# Mutations in a nanobody designed against a phage terminase small subunit

The target was a P27 family phage terminase small subunit from bacteria.

Target sequence: MKSPAPPKHLSAEARRWWRRLVSEYDITDEAGLLLLLAALEAFDRMRDAQAEIGRDGIVTLDRFGQRKPHPACVIERDARAQMLAALRALNLDLEPVRDAPGRPPGR

Starting nanobody, numbered sequentially: QLQLVESGGGLVQAGGSLRLSCTASGSFDLAGWFRQGPGKEREFVAYINLLFGRIYYADSVKGRFTISRDNAKNTLYLQMNSLKSEDTAVYYCAAVNFSREPELVWGKGTRVTVSS

Folding the sequences together gives this model.
């Protein structure tokens, strides 16, 4: 069966996840692929936020010299939530899969 | 429960233009257009992710079709230019609001016929 190619606007890391998830869960329906796309766009946004935090630190100073969380911390949290929501709508298990009895396919 | 109604389909000559609308009963987080031509499987056309402002088009329509949204009206649009006979299909919108119903909801479709 022919696997759908990952959209080019996804990061290289997200495109690798696309190929792996499509293959592992046999995602061929257009609704499933759209939800996967949404999840991986959220993944890329989450990674971008993490990179901003990595450059600047998780705490910044406001105009009064008080410590405040980096604005990207909220972006990372929200992107992670949206990624998980899209994956849940696709009915995928986010935990790393191990070769253990009782782990259902696509769950 | 989100409900979607498409409109704007019709008969148009090749090279012409049409604008499709999809009116939603409420807000949505992401949406897209799909189409099914005669004797063919349903295929992806265009997608918009309102959470991150991302837009993506199938290669077959890139540069000719434009997806957009009017937030005030909960309406999704597909502007179709430079139409070809292979664009003949029933066009469907689909959308989801992850906070309420985490399943993609489909409209009933609107027919577009492109004559040569």
């Amino acid at each position: 069966m022919k696997s759908p190619a990952p959209p080019k606007h996804l990061s290289a890391e997200a495109r690798r996840w696309w190929r792996r998830l499509v293959s592992e869960y046999d995602i061929t329906d257009e609704a499933g692929l759209l939800l996967l796309l949404a999840a991986l766009e959220a993944f890329d946004r989450m990674r971008d936020a993490q990179a901003e935090i990595g450059r600047d630190g998780i705490v910044t100073l406001d105009r009064f010299g008080q410590r405040k969380p980096h604005p990207a911390c909220v972006i990372e949290r929200d992107a992670r939530a949206q990624m998980l929501a899209a994956l849940r709508a696709l009915n995928l298990d986010l935990e790393p899969v191990r070769d253990a009895p009782g782990r259902p396919p696509g769950r | 429960q989100l409900q979607l109604v498409e409109s704007g389909g019709g008969l148009v000559q090749a090279g012409g233009s049409l604008r499709l609308s999809c009116t939603a009963s409420g807000s949505f987080d992401l949406a897209g257009w799909f189409r099914q031509g005669p004797g063919k499987e349903r295929e992806f056309v265009a997608y918009i992710n309102l959470l991150f402002g991302r837009i993506y088009y199938a290669d077959s329509v890139k540069g000719r079709f434009t997806i957009s949204r009017d937030n005030a009206k909960n309406t999704l649009y597909l502007q179709m230019n430079s139409l070809k006979s292979e664009d003949t299909a029933v066009y469907y919108c689909a959308a989801v609001n992850f906070s309420r119903e985490p399943e993609l909801v489909w409209g009933k479709g609107t027919r577009v016929t492109v004559s040569s």

All structures and binding outcomes described here were predicted by computation, and none was measured experimentally.

## Y56R

Binder Y56, on the strand after CDR2, rested against target P7, H9 and L37 and was mutated to arginine. Compared with the starting design, the first incumbent, the variant was predicted to bind far more weakly. No reliable pose was obtained, so its contacts were unknown. A flexible, charged side chain was probably a poor substitute for a ring on this largely nonpolar patch.

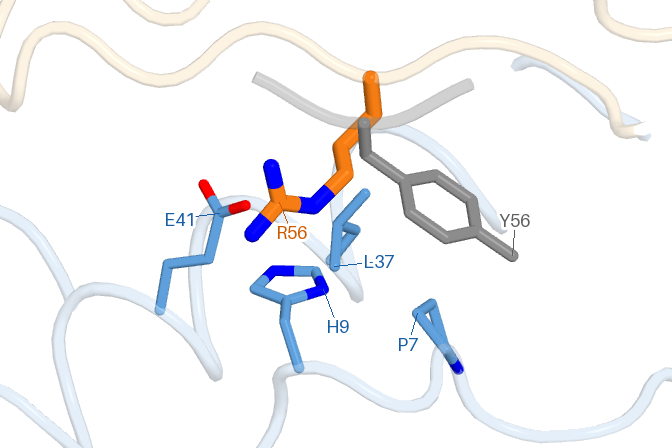
Y56R beside target P7, H9, L37 and E41, with the old side chain in gray, the new one in orange and target residues in blue. Here and below, any dashes link polar atoms that lie close in one sampled model; the description keeps to bonds found in a majority of the models.

## Y47L/Y56L

Two binder tyrosines became leucine: framework Y47, which lay across target L34, L37, A38 and E41 and hydrogen-bonded to E41, and Y56, which met target P7, H9 and L37. In modelled binding, the variant greatly underperformed the incumbent. It could not be placed confidently on the target. Leucine offers neither a flat ring nor a hydroxyl, which may explain the loss, although the two mutations were not separated.

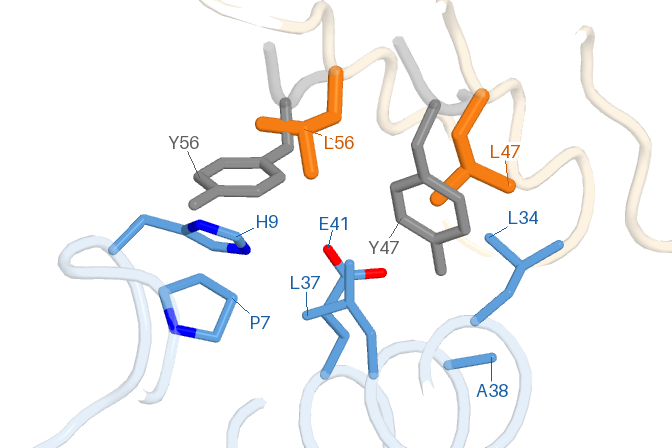
Y47L/Y56L with target P7, H9, L34, L37, A38 and E41.

## F52L

Binder F52, in CDR2, spanned target E41, A42, R45, A79 and Q82 and was replaced by leucine. The variant's affinity was estimated to be higher than the incumbent's, and F52L was carried forward.

L52 kept target E41, A42 and R45, gave up A79 and Q82, and gained a backbone hydrogen bond with R45. The smaller side chain may have let the loop settle better against this helix. That apparently outweighed changes nearby: binder N49 lost its hydrogen bond to target E41, and binder R54 left target H9 and approached the like charge of target R45.

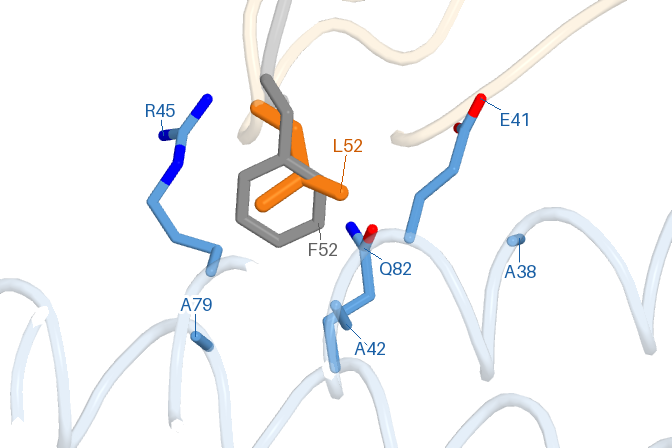
F52L among target E41, A42, R45, A79 and Q82.

## E103Y

Binder E103, a CDR3 residue without persistent target contacts, was changed to tyrosine. Set against the incumbent, the variant was essentially indistinguishable in predicted binding and was not retained. Y103 also found no lasting partner, although binder L104 gained contact with target L35. The position probably lay too far toward the rim for a ring to add useful packing.

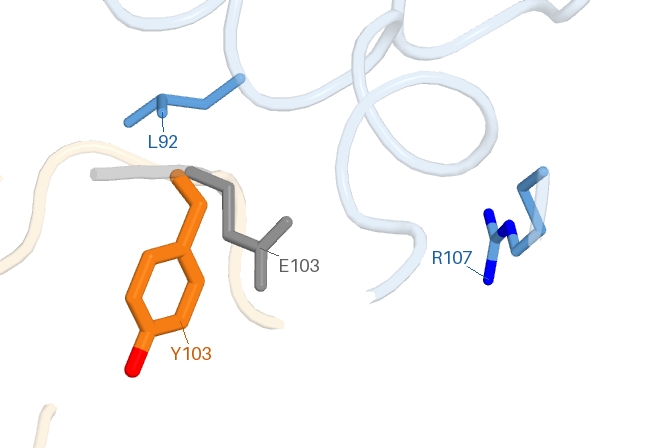
E103Y with target L92 and R107.

## L52D

Aspartate replaced binder L52, which contacted target E41, A42 and R45 and made the backbone hydrogen bond with R45. Computed binding fell far short of the incumbent's. No dependable pose emerged. A carboxylate here would plausibly sacrifice nonpolar packing and be repelled by target E41, despite the positive R45 nearby.

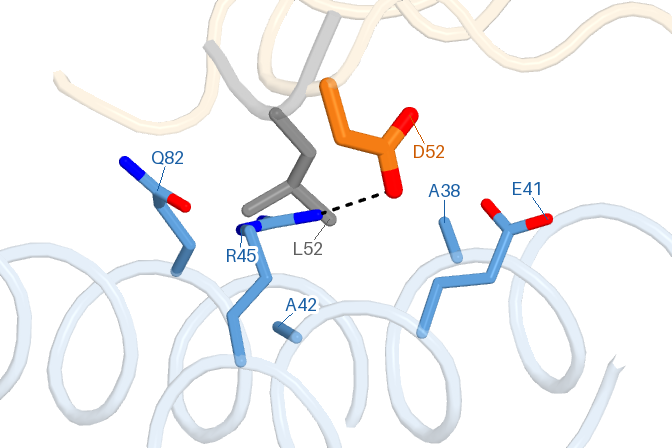
L52D near target E41, A42 and R45.

## F98L/L104F

Two CDR3 residues exchanged side-chain types. Binder F98 had touched target L35, A85, A86 and A89, and binder L104 had touched target A31 and L34. Estimated affinity rose above the incumbent's, and both mutations joined F52L in the new incumbent.

L98 kept only target A85 and A86, while F104 covered A31, L34 and L35. Binder R42 gained a salt bridge with target E30, binder N49 regained its hydrogen bond to target E41, and binder L30 took over target A38 from binder Y47. Moving the aromatic bulk may have improved the fit along this hydrophobic surface, but neither mutation could be credited alone.

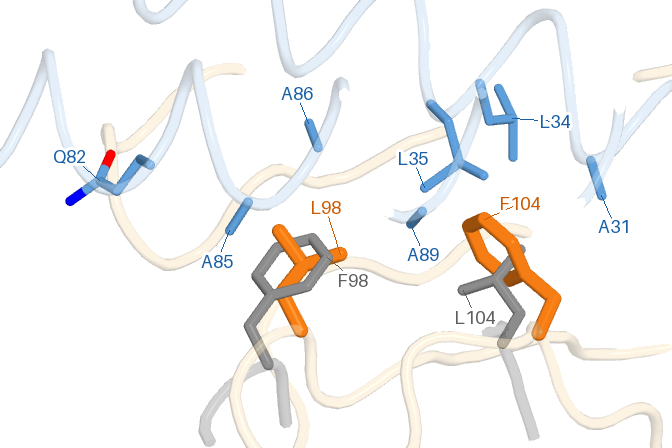
F98L/L104F against target A31, L34, L35, A85, A86 and A89.

## L98E

Binder L98, which sat on target A85 and A86, was mutated to glutamate. In comparison with the incumbent, predicted binding was greatly inferior.

E98 made no sustained contact, and the nanobody shifted. The salt bridge from binder R42 to target E30 broke, and binder Y47 lost its packing on target L37 and E41. New contacts from binder F34, F44 and N49 did not compensate. Two alanines offer nothing to stabilize a charge, which probably kept the glutamate off the surface.

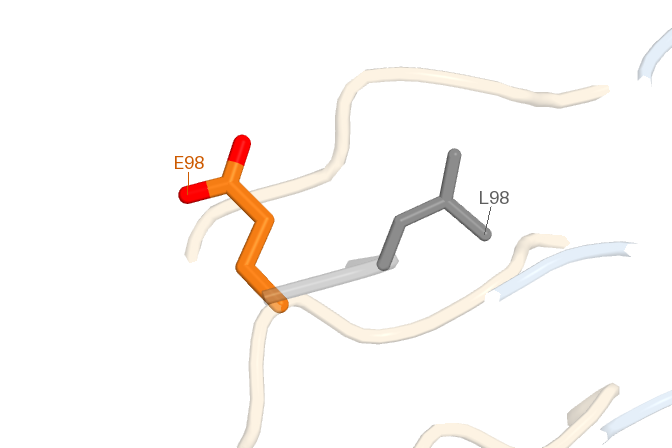
L98E, with the old binder superposed on the new pose and no target residue near enough to be drawn.

## L52W

Tryptophan was introduced at binder L52, the residue facing target E41, A42 and R45. The variant's modelled binding trailed the incumbent's by a wide margin. W52 reached target R45, A79 and Q82 but lost E41, A42 and the backbone hydrogen bond. The indole was probably too large for the leucine's niche and, like the original phenylalanine, extended toward the neighboring helix.

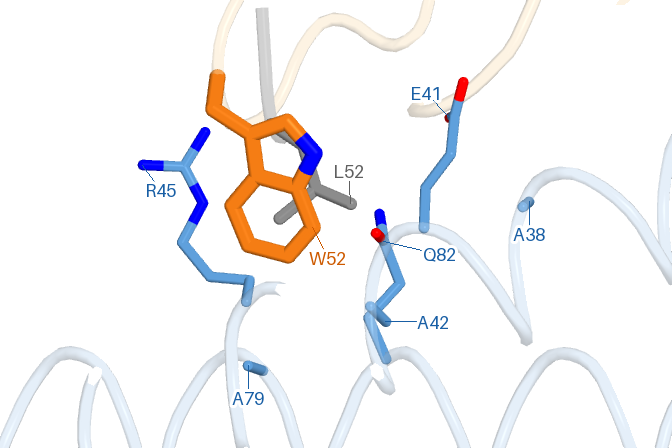
L52W among target E41, A42, R45, A79 and Q82.

## Y47V/Y56F

Valine replaced binder Y47, which contacted target L34, L37 and E41 and hydrogen-bonded to E41. Phenylalanine replaced binder Y56, which contacted target P7 and H9. Affinity was estimated to be far lower than the incumbent's.

V47 reached only target L34, whereas F56 kept P7 and H9 and added L37. Binder R42 and W106 both lost their contacts with target E30. The pattern suggested that shortening residue 47 was the larger cost, though neither mutation was tested alone.

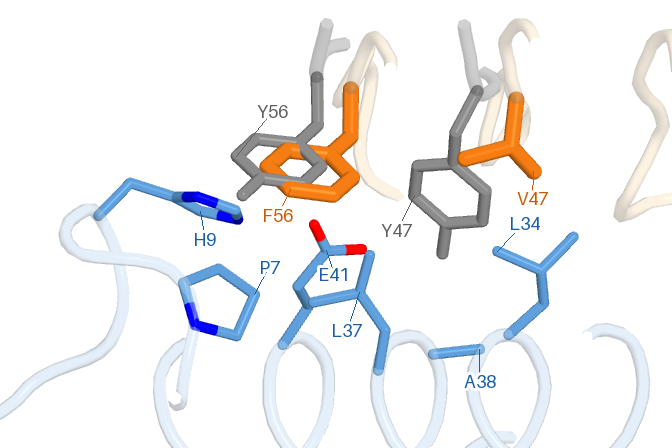
Y47V/Y56F with target P7, H9, L34, L37 and E41.

## L30I/L52D

Binder L30, in CDR1 and in contact with target A38, became isoleucine, while binder L52, against target E41, A42 and R45, became aspartate. Judged against the incumbent, the variant was far inferior in computed binding.

I30 still touched target A38. D52 formed a salt bridge with target R45 but lay close to the negative E41 and lost both A42 and the backbone hydrogen bond. L52D alone had already been strongly disfavored in an earlier background, so it was the likelier cause. A salt bridge need not repay the cost of desolvating a charge beside a like one.

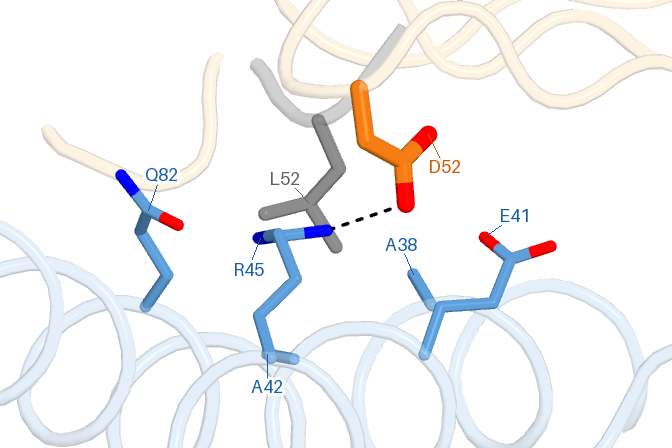
The L52D mutation of L30I/L52D, with target E41, A42 and R45.

## L52S/F104I

Serine replaced binder L52, which met target E41, A42 and R45, and isoleucine replaced binder F104, which met target A31, L34 and L35. The variant was predicted to underperform the incumbent severely. S52 only grazed target E41 and R45, I104 lost target L34, and the salt bridge to target E30 disappeared. Both mutations removed nonpolar surface, and either or both could have been responsible.

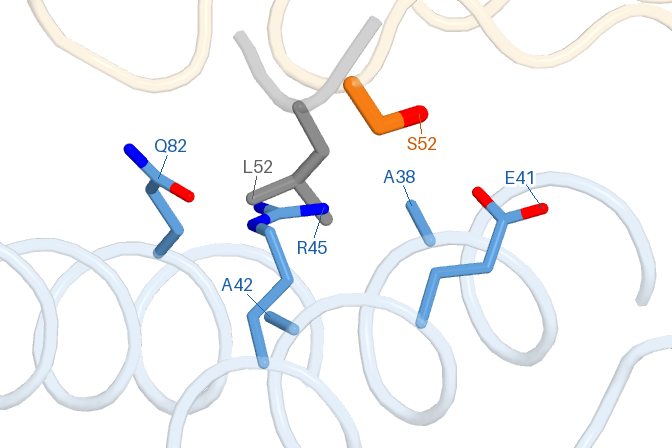
The L52S mutation of L52S/F104I, with target E41, A42 and R45.

## L52F/R100P

Binder L52, on target E41, A42 and R45, reverted to phenylalanine, and binder R100, a CDR3 residue with no stable target contact, became proline. Expected affinity was far below the incumbent's.

F52 again extended to target A79 and Q82 and lacked the backbone hydrogen bond with R45, while P100 remained unengaged. Binder V96 gained target L35, and binder F44 lost target L34. Proline might have constrained CDR3, but this variant could not distinguish that from the effect of the reversion.

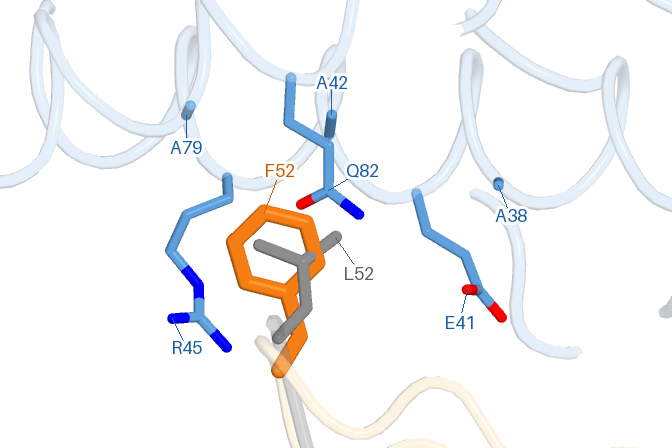
The L52F mutation of L52F/R100P, with target E41, A42, R45, A79 and Q82.

## L52H

Histidine took the place of binder L52 opposite target E41, A42 and R45. Relative to the incumbent, modelled binding was much poorer. H52 touched only target R45, without the backbone hydrogen bond, and binder R42 and W106 disengaged from target E30. A flat, polar ring apparently could not reproduce the fit of a branched aliphatic side chain.

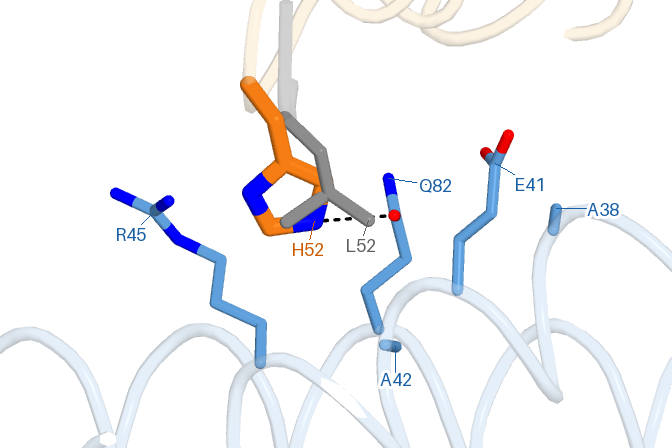
L52H near target E41, A42 and R45.

## L52F

Binder L52, in contact with target E41, A42 and R45, was returned to phenylalanine with no accompanying mutation. Predicted binding lagged far behind the incumbent's.

F52 kept all three partners and added target Q82, but the backbone hydrogen bond was lost, as were the contacts of binder R42 and W106 with target E30. The reversion thus sufficed for a large predicted loss without R100P. Touching more residues seemed to matter less here than letting the backbone engage target R45.

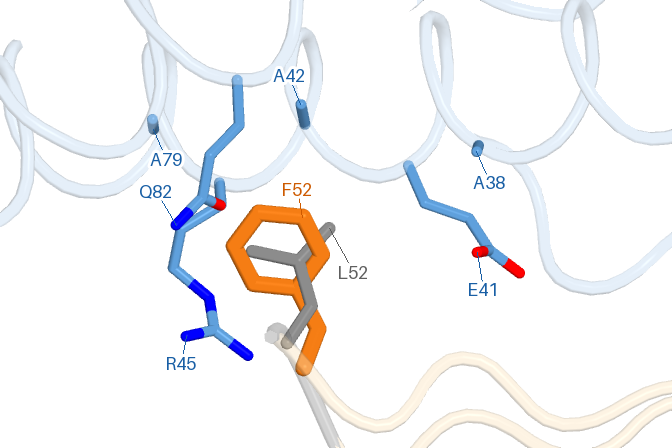
L52F among target E41, A42, R45 and Q82.

## N49Y/Y56D

Binder N49, a CDR2 residue hydrogen-bonded to target E41, became tyrosine, and binder Y56, resting on target P7 and H9, became aspartate. The affinity estimate was much lower than the incumbent's. The complex was too uncertain for contacts to be assigned. Tyrosine may have crowded the space around target E41, and aspartate may have failed to cover P7 and H9, but their contributions were unresolved.

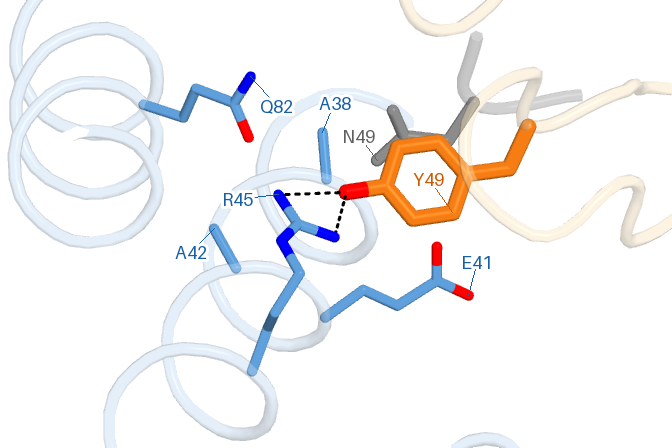
The N49Y mutation of N49Y/Y56D, with target A38, E41, A42, R45 and Q82.

## L51H

Binder L51, in CDR2, leaned on target Q82 and was mutated to histidine. When compared with the incumbent, the variant showed about the same predicted binding, and it was not adopted. H51 preserved the contact, binder N49 gained a hydrogen bond to target Q82, and binder W106 lost target E30. Histidine was probably tolerated here, unlike at position 52, because a glutamine can accommodate either a polar or a nonpolar neighbor.

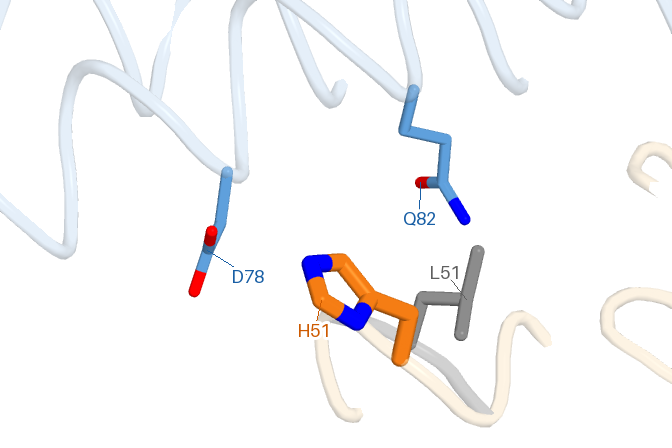
L51H beside target D78 and Q82.

## Y47V/L51H

Valine replaced binder Y47, which packed against target L34, L37 and E41 and hydrogen-bonded to E41, and histidine replaced binder L51 beside target Q82. Computed binding was far weaker than the incumbent's. No trustworthy pose was found. Because L51H alone had been about neutral, Y47V was the probable cause, consistent with the other variants lacking this tyrosine.

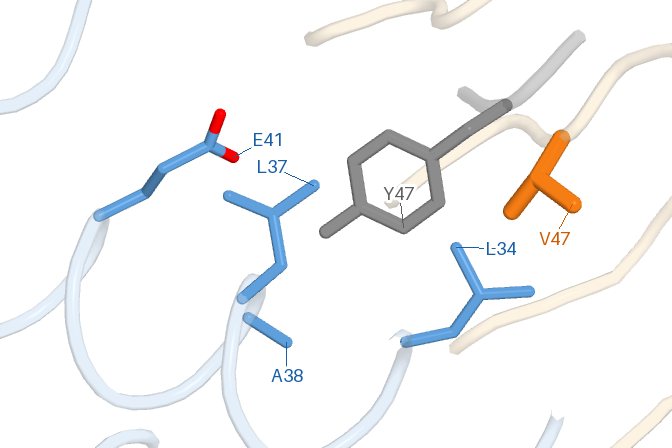
The Y47V mutation of Y47V/L51H, with target L34, L37, A38 and E41.

## L50V/R54I

In CDR2, binder L50, which had no consistent target contact, became valine, and binder R54, which touched target H9 and E41, became isoleucine. Affinity was estimated to exceed the incumbent's, and both mutations were kept.

V50 still had no regular partner, and I54 contacted only target E41. Binder N49 added a hydrogen bond to target Q82, and binder L51 reached target D78. Removing a positive charge near target R45 may have relieved repulsion, or the two β-branched residues may have adjusted the loop. Neither mutation was examined separately.

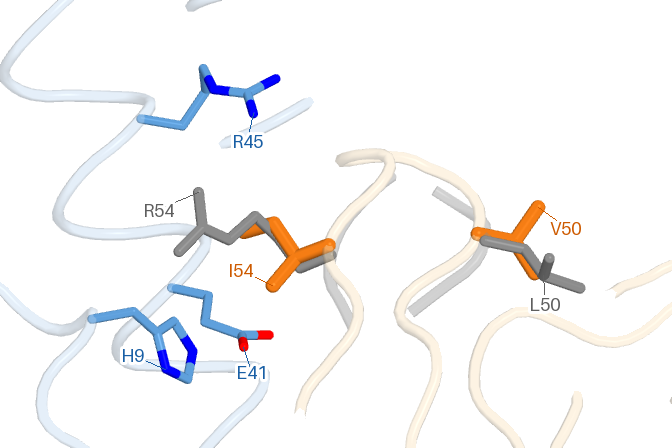
L50V/R54I with target H9, E41 and R45.

## The final design and the target's preferences

The best design overall carried L50V/F52L/R54I/F98L/L104F. It was predicted to bind far better than the starting nanobody, and its interface was modelled with confidence.

Final sequence: QLQLVESGGGLVQAGGSLRLSCTASGSFDLAGWFRQGPGKEREFVAYINVLLGIIYYADSVKGRFTISRDNAKNTLYLQMNSLKSEDTAVYYCAAVNLSREPEFVWGKGTRVTVSS

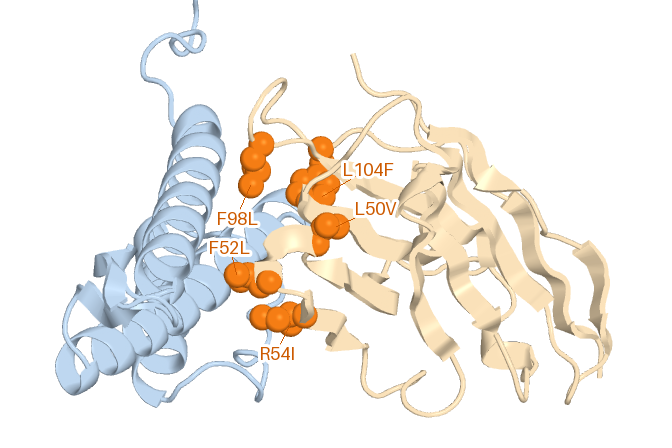
The final complex, with the target in pale blue, the binder in pale orange and side chains that differ from the start as orange spheres.

The predictions favored a binder that covered the target's nonpolar helical surface while supplying hydrogen bonds to target E41. Tyrosine at binder position 47 did both, supported by asparagine at 49 and by a ring at 56 over target P7 and H9. At binder position 52, leucine was preferred to every aromatic, polar or acidic alternative tried, and it alone showed the backbone hydrogen bond with target R45.

In CDR3, the favored pair was leucine at 98, over target A85 and A86, with phenylalanine at 104, over target A31, L34 and L35. Valine at binder position 50 and isoleucine at 54 were likewise favored as a pair. Binder F34, R42, F44 and W106 gathered around target E30 and L34 but were never varied, while binder positions 51 and 103 each tolerated the one substitution tried.

The predictions argued against charges at binder positions 56 and 98, smaller aliphatic residues at 47, and rings or short polar side chains at 52, even when these added contacts or a salt bridge.